# Fitting a minibinder to an AsnC family regulator

The surface we are looking at belongs to an AsnC family transcriptional regulator from Bifidobacterium. It combines a short helical stretch, carrying both hydrophobic and acidic side chains, with a neighboring loop and bits of strand. An 88-residue minibinder lays two helices across it. Every structure here is computed, and every effect on binding comes from a model's assessment of the interface, with nothing measured.

Here is the target: MDAVDGKILDLLEADGRATLSELAAATGLSVSAVQSRVQKLEKRGVIGGYKAVVDPEKRGLEIGAFVAVTPLDYAQEALIPEKLKDIDGIVSCDSIAGAPSFMLTVRVASPGKLEELLNLIHRTVPVSTETTMILKRYFSK

And here is the starting binder, our first working design: GEEEEREAYGALKVAARDKAKRMIQEILRKIMRGEASPEDREKLERLIELHEEIKEAAADYLRGEISFEEVMRRLRAALEELEELERQ

The predicted pose of the binder on its target:
């Protein structure tokens, strides 16, 4: 990956709707050359995809929390992420270095919905959890 | 039998996982104190990879995608490398 690829990535990170013509103008390349580079970056997984960035509050998801997940049986922990993947309200699941095995980020509409989500997690996987409410998100890049 | 295999798998998986996490935490403490060397940072990168390899082997086995013999080989190899990194 060279400096031109880096510039294309910077531009797309700033504006995911940037057109090939705009990228070509900014890099000094032909449209076809830029298209080839973008397609290569996508095929290699350097560009993982394109998504709208949506404010959770505008979707009514006013409650955010981190949920630390500790398996009751560590020998069986490896399947926990896939069992949680499709549960609504779970935004991410990360393996972490701390005492828990995973850290979830969750977004739900209300404290009652948070309780329902925690109950569903406990019914789905054999874990204990520790929940820390997010009081305010100052930024997310 | 299958019960004996599950017990052997579980013991080795937990031992390898616990050792990797302890070693990762030790280096993170050095980083937080400003005491980590370049060698510590290289070791940390490899430890994180080994932790993921342990998890991947366990998942493959629990899904039935690899045999007991194969998961034990992978877990033993990971634990041996963890022990070697610890001696450095």
């Amino acid at each position: 990956m060279d400096a031109v690829d880096g510039k294309i990535l910077d531009l797309l990170e700033a504006d995911g709707r940037a057109t090939l013509s705009e990228l070509a103008a900014a890099t000094g390349l032909s449209v076809s050359a830029v298209q080839s580079r973008v397609q290569k970056l996508e095929k290699r997984g350097v560009i993982g995809g394109y998504k709208a960035v949506v404010d959770p509050e505008k979707r009514g998801l006013e409650i955010g929390a981190f949920v630390a997940v500790t398996p009751l049986d560590y020998a069986q922990e490896a399947l926990i992420p896939e069992k949680l993947k499709d549960i609504d309200g779970i935004v991410s699941c990360d393996s972490i270095a701390g005492a828990p095995s995973f850290m979830l980020t969750v977004r739900v509409a209300s404290p009652g919905k948070l309780e329902e989500l925690l109950n569903l997690i406990h019914r789905t996987v054999p874990v204990s959890t520790e929940t820390t409410m997010i009081l305010k998100r100052y930024f997310s890049k | 039998g299958e019960e004996e295999e599950r017990e052997a798998y579980g013991a080795l998986k937990v031992a390898a996982r616990d050792k990797a996490k302890r070693m990762i935490q030790e280096i993170l403490r050095k980083i937080m104190r400003g005491e980590a060397s370049p060698e510590d940072r290289e070791k940390l990168e490899r430890l994180i990879e080994l932790h993921e390899e342990i998890k991947e082997a366990a998942a493959d086995y629990l899904r039935g995608e690899i045999s007991f013999e194969e998961v034990m080989r992978r877990l033993r190899a990971a634990l041996e490398e963890l022990e070697e990194l610890e001696r450095q």

Each mutant is made from the working design and compared with it. Of the residues I name, those numbered 73 and above are the target's, and the rest are the binder's.

## The charged and polar contacts

We begin with R17Y/A59I, which ranks worse. R17, on the first helix, lies against target Y74, forms a salt bridge with E77 and hydrogen-bonds to S101. Tyrosine cannot supply that charge, while isoleucine adds bulk on the second helix near A78 and L79. The model cannot place this mutant reliably, so either substitution could be responsible.

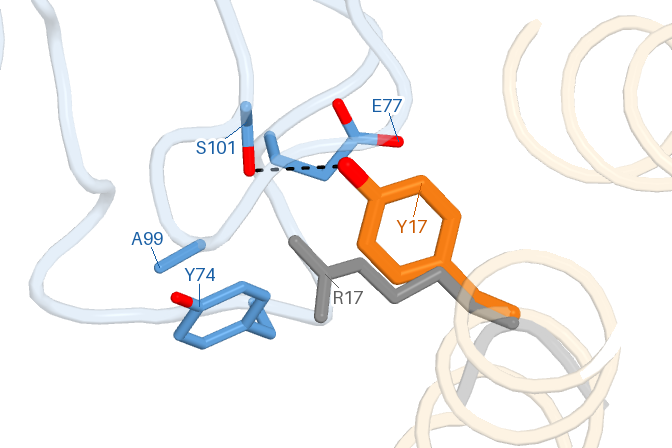
R17Y near target Y74, E77 and S101, with the old side chain gray, the new one orange and target residues blue. These views use one predicted model apiece and draw its polar contacts as dashes; the text follows the consensus of the predictions, so the two can differ.

With K21A/L62F, predicted binding is far weaker. K21 donates hydrogen bonds to the target loop's backbone at I96, G98 and P100, which alanine's side chain cannot do. L62 rests on Q76 and L79, where phenylalanine may fit poorly. The mutant's placement is uncertain, so these remain inferences.

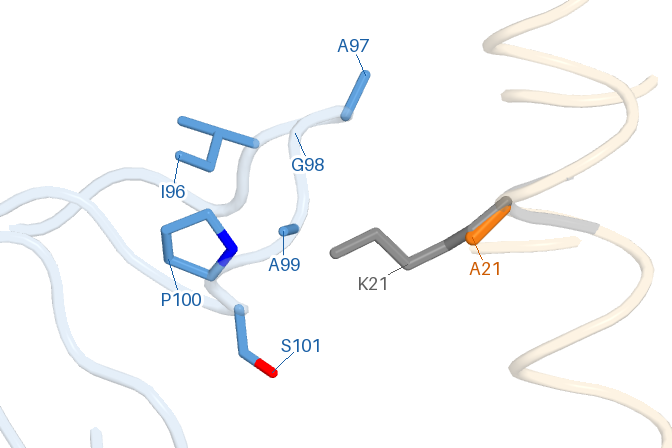
K21A, laid onto the earlier pose, beside target residues I96 to S101.

G10W/H51Q ranks far worse. Binder G10 just grazes target A75, and H51 grazes S95. There may be no room for tryptophan where glycine sat, but we have no dependable structure to check.

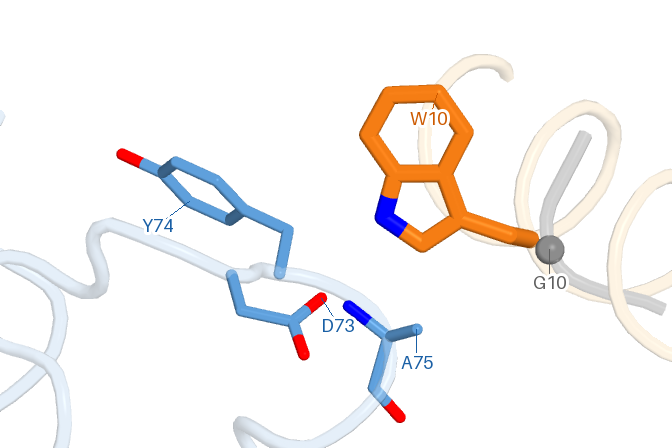
G10W beside target D73, Y74 and A75.

A58P/R63E is computed to be highly unfavorable, leaving the binding mode unresolved. Proline may disrupt the second helix near target A78. Meanwhile R63, which touches L79 and pairs with E82, becomes an acid facing an acid.

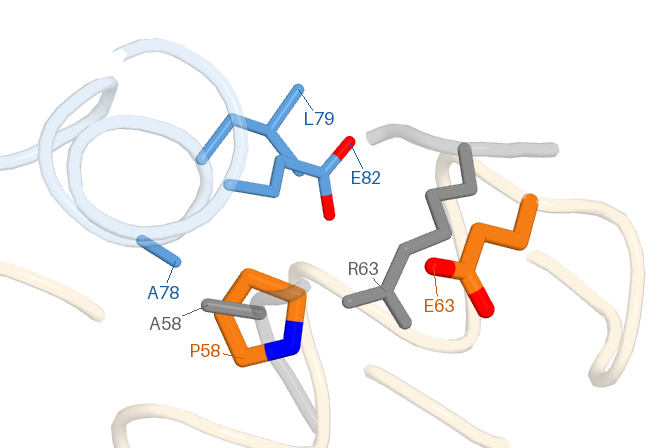
R63E and A58P, laid onto the earlier pose, near target A78, L79 and E82.

For R17K/K55E, predicted affinity falls sharply and no clear complex emerges. Lysine keeps R17's charge but lacks its flat, hydrogen-bonding guanidinium group. K55 lies against target A78 and hydrogen-bonds to S95, and glutamate there would bring negative charge near E77.

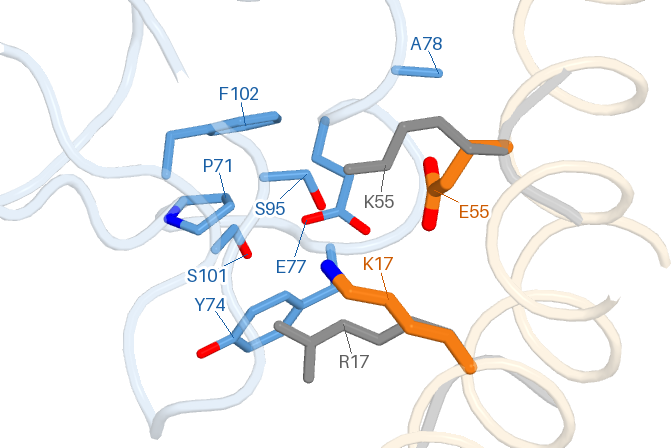
R17K and K55E, laid onto the earlier pose, near target Y74, E77, A78 and S95.

R17E/R63P is predicted to impair binding severely. Both arginines form salt bridges, to target E77 and E82 respectively, and neither replacement can. Proline may also distort the helix, though the pose is too uncertain to tell.

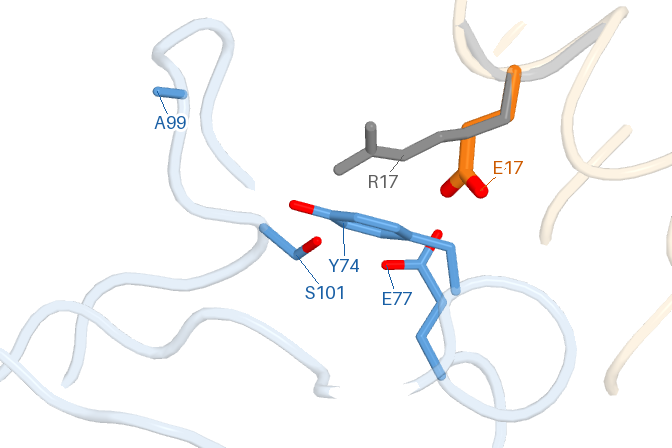
R17E, laid onto the earlier pose, near target Y74, E77 and S101.

Next comes R17K/K55Y, which ranks far worse and cannot be positioned with confidence. Tyrosine may be too bulky beside target A78. But both lysine-17 mutants fare badly with very different partners, which suggests, without isolating it, that charge alone cannot replace R17.

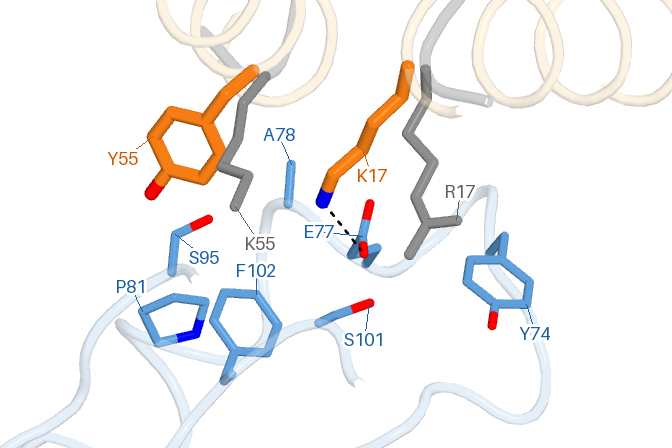
R17K and K55Y near target Y74, E77, A78, S95 and F102.

## The second helix and the margins

Q25H/L62M makes predicted binding much weaker, with no trustworthy pose. Q25 only brushes target A97 and G98, while L62 sits against Q76 and L79. Leucine's branched shape may suit that spot better than methionine or phenylalanine, but neither is tested alone.

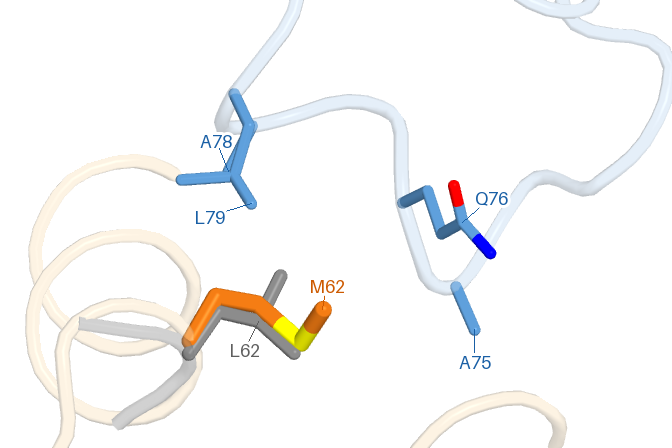
L62M near target A75, Q76, A78 and L79.

A15E leaves predicted binding essentially unchanged. Neither residue at this first-helix position keeps contact with the target. The hydrogen bond from K55 to target S95 disappears at no apparent cost. We still keep the starting design.

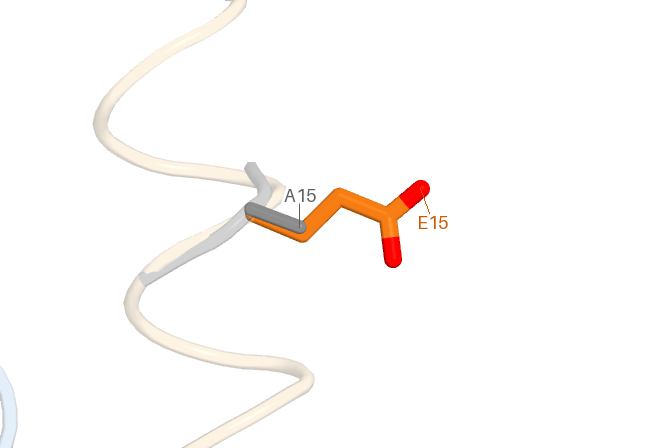
A15E, with no target residue close enough to be drawn.

Now K55M: predicted affinity rises. Methionine gives up the hydrogen bond to target S95, keeps the contact with A78, and also nestles against E77 and F102. Binder A59 settles onto A78 as well. This single substitution suggests that a flexible, nonpolar side chain suits the patch better than a charged one. It becomes our working design.

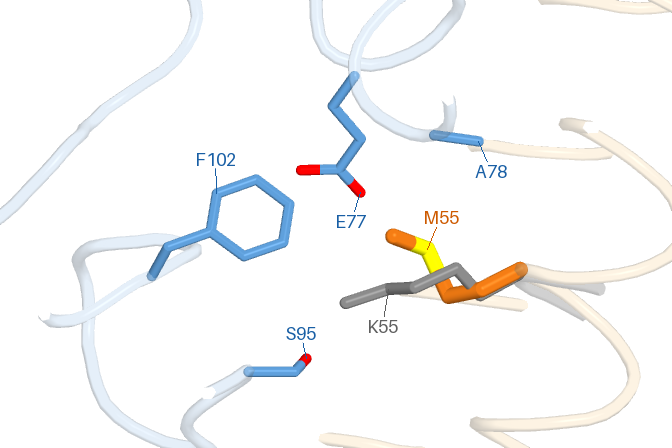
K55M among target E77, A78, S95 and F102.

## Along the first helix

R6Y/R41F ranks about the same. Where R6 merely skims target Q76, tyrosine hydrogen-bonds to D73 and Q76 and leans on A75. However, binder V14 loses its contact with A75, and position 41 stays clear of the target. New contacts need not mean a net gain, and we leave this pair behind.

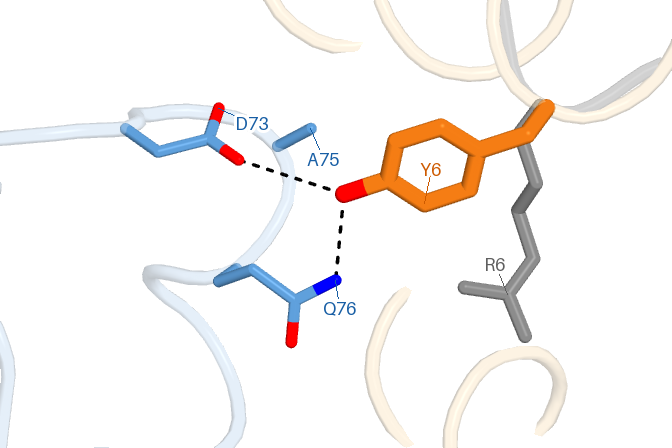
R6Y near target D73, A75 and Q76.

Y9R is computed to be strongly unfavorable. Y9 covers target A75 and hydrogen-bonds to its backbone, and with arginine the model finds no convincing arrangement. Arginine can donate hydrogen bonds too, so the ring's shape and placement probably matter.

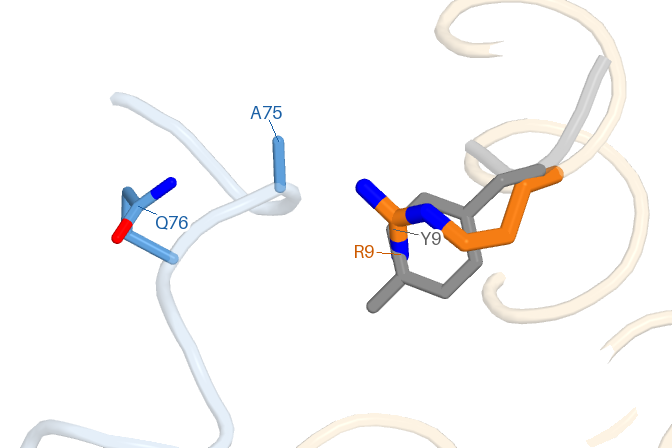
Y9R beside target A75 and Q76.

R6Y/I24Y is predicted to improve binding, and we carry both forward. Y6 hydrogen-bonds to target D73 and Q76 and rests against Q76. Y24 makes real contact with A97, which isoleucine hardly reaches. K13 now also lies against E77, and R17 gains a bond to the A99 backbone, while K21 loses backbone bonds and shifts from A97 onto G98. Since R6Y brings no gain alongside R41F, Y24 is the likelier contributor, though it is never tested alone.

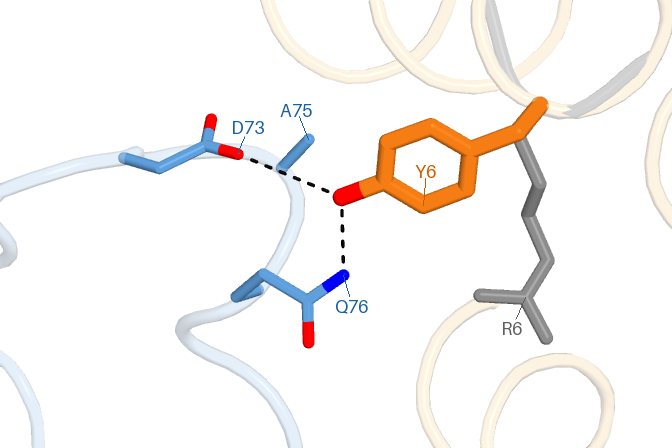
R6Y beside target D73, A75 and Q76.

## The loop and the far end of the interface

With K21M/Y24R, predicted affinity holds roughly steady, so the working design stays. Methionine touches target G98 much as lysine does, arginine makes only slight contact with A97, and binder H51 loses its contact with S95. K21 has already lost backbone bonds in this background, which may explain why its charge is dispensable here.

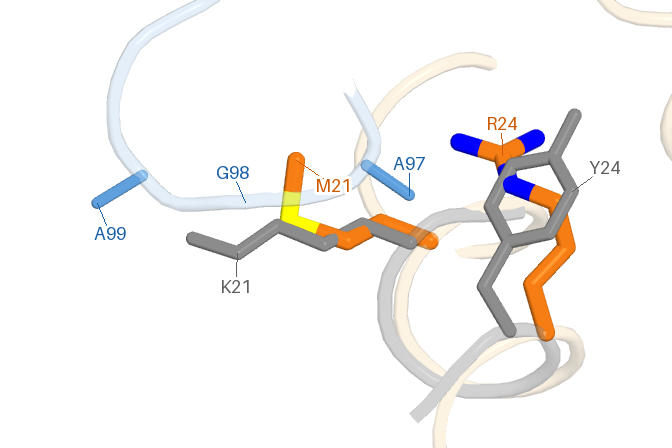
K21M and Y24R near target A97, G98 and A99.

Y6F/A58I ranks far worse, and its placement is unreliable. Phenylalanine lacks the hydroxyl that reaches target D73 and Q76, while isoleucine may crowd A78. Earlier designs dock without tyrosine at position 6, so I suspect the crowding, but the pair cannot settle it.

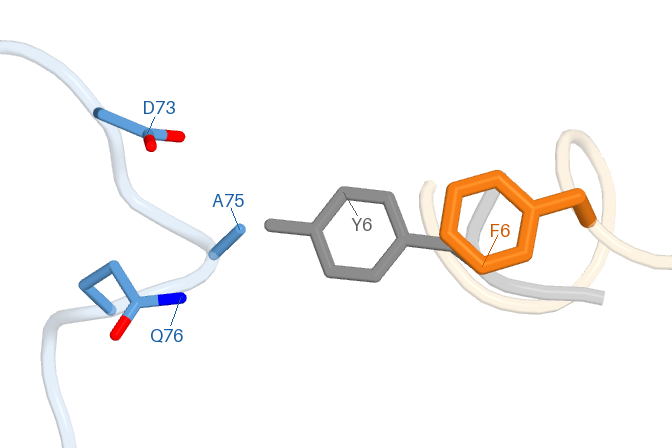
Y6F near target D73, A75 and Q76.

For Q25P/L28I, predicted binding is stronger, and we keep both. Position 25 loses its faint contact with target A97, and I28 picks one up. K21 regains hydrogen bonds to the backbone of I96, G98 and P100. In exchange, Y6 no longer rests on Q76, K13 no longer lies against E77, and R17 releases A99. Proline might reshape the first helix and reposition K21, but the new side chains' own contacts do not explain the gain.

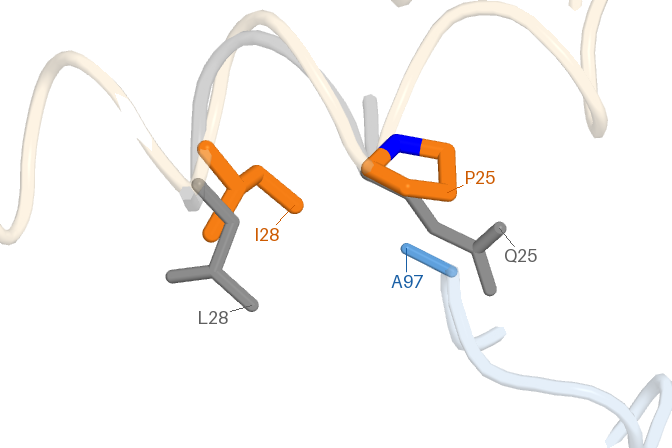
Q25P and L28I near target A97.

## The whole interface

That mutant is the best overall. It carries R6Y/I24Y/Q25P/L28I/K55M, ranks far better than the start, and has a confidently predicted interface.

Its sequence is: GEEEEYEAYGALKVAARDKAKRMYPEIIRKIMRGEASPEDREKLERLIELHEEIMEAAADYLRGEISFEEVMRRLRAALEELEELERQ

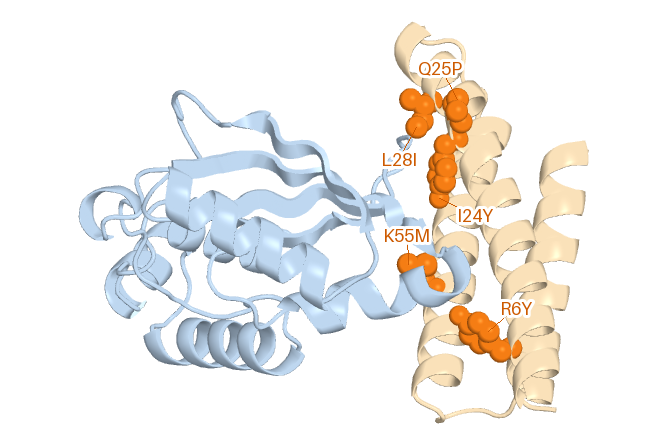
The final complex, with the target pale blue, the binder pale orange and side chains that differ from the start as orange spheres.

So what does this target want? Along its helical stretch, the predictions favor aromatic and basic partners: binder Y9 over A75, Y6 hydrogen-bonded to Q76, V14 and R17 against Y74, K13 and R17 paired with E77, and R63 paired with E82. They favor nonpolar contact from the second helix, with M55 against A78 and F102, A59 on A78, and L62 on Q76 and L79. At the target loop, they favor Y24 against A97 and K21 donating to the backbone, although K21M/Y24R is tolerated in one background.

The clearest evidence is for methionine at 55 and against arginine at 9. More tentatively, because these substitutions come in pairs, the predictions argue against replacing R17 or L62, adding bulk at 10, 58 or 59, putting acids opposite the target's glutamates, and placing proline in the second helix.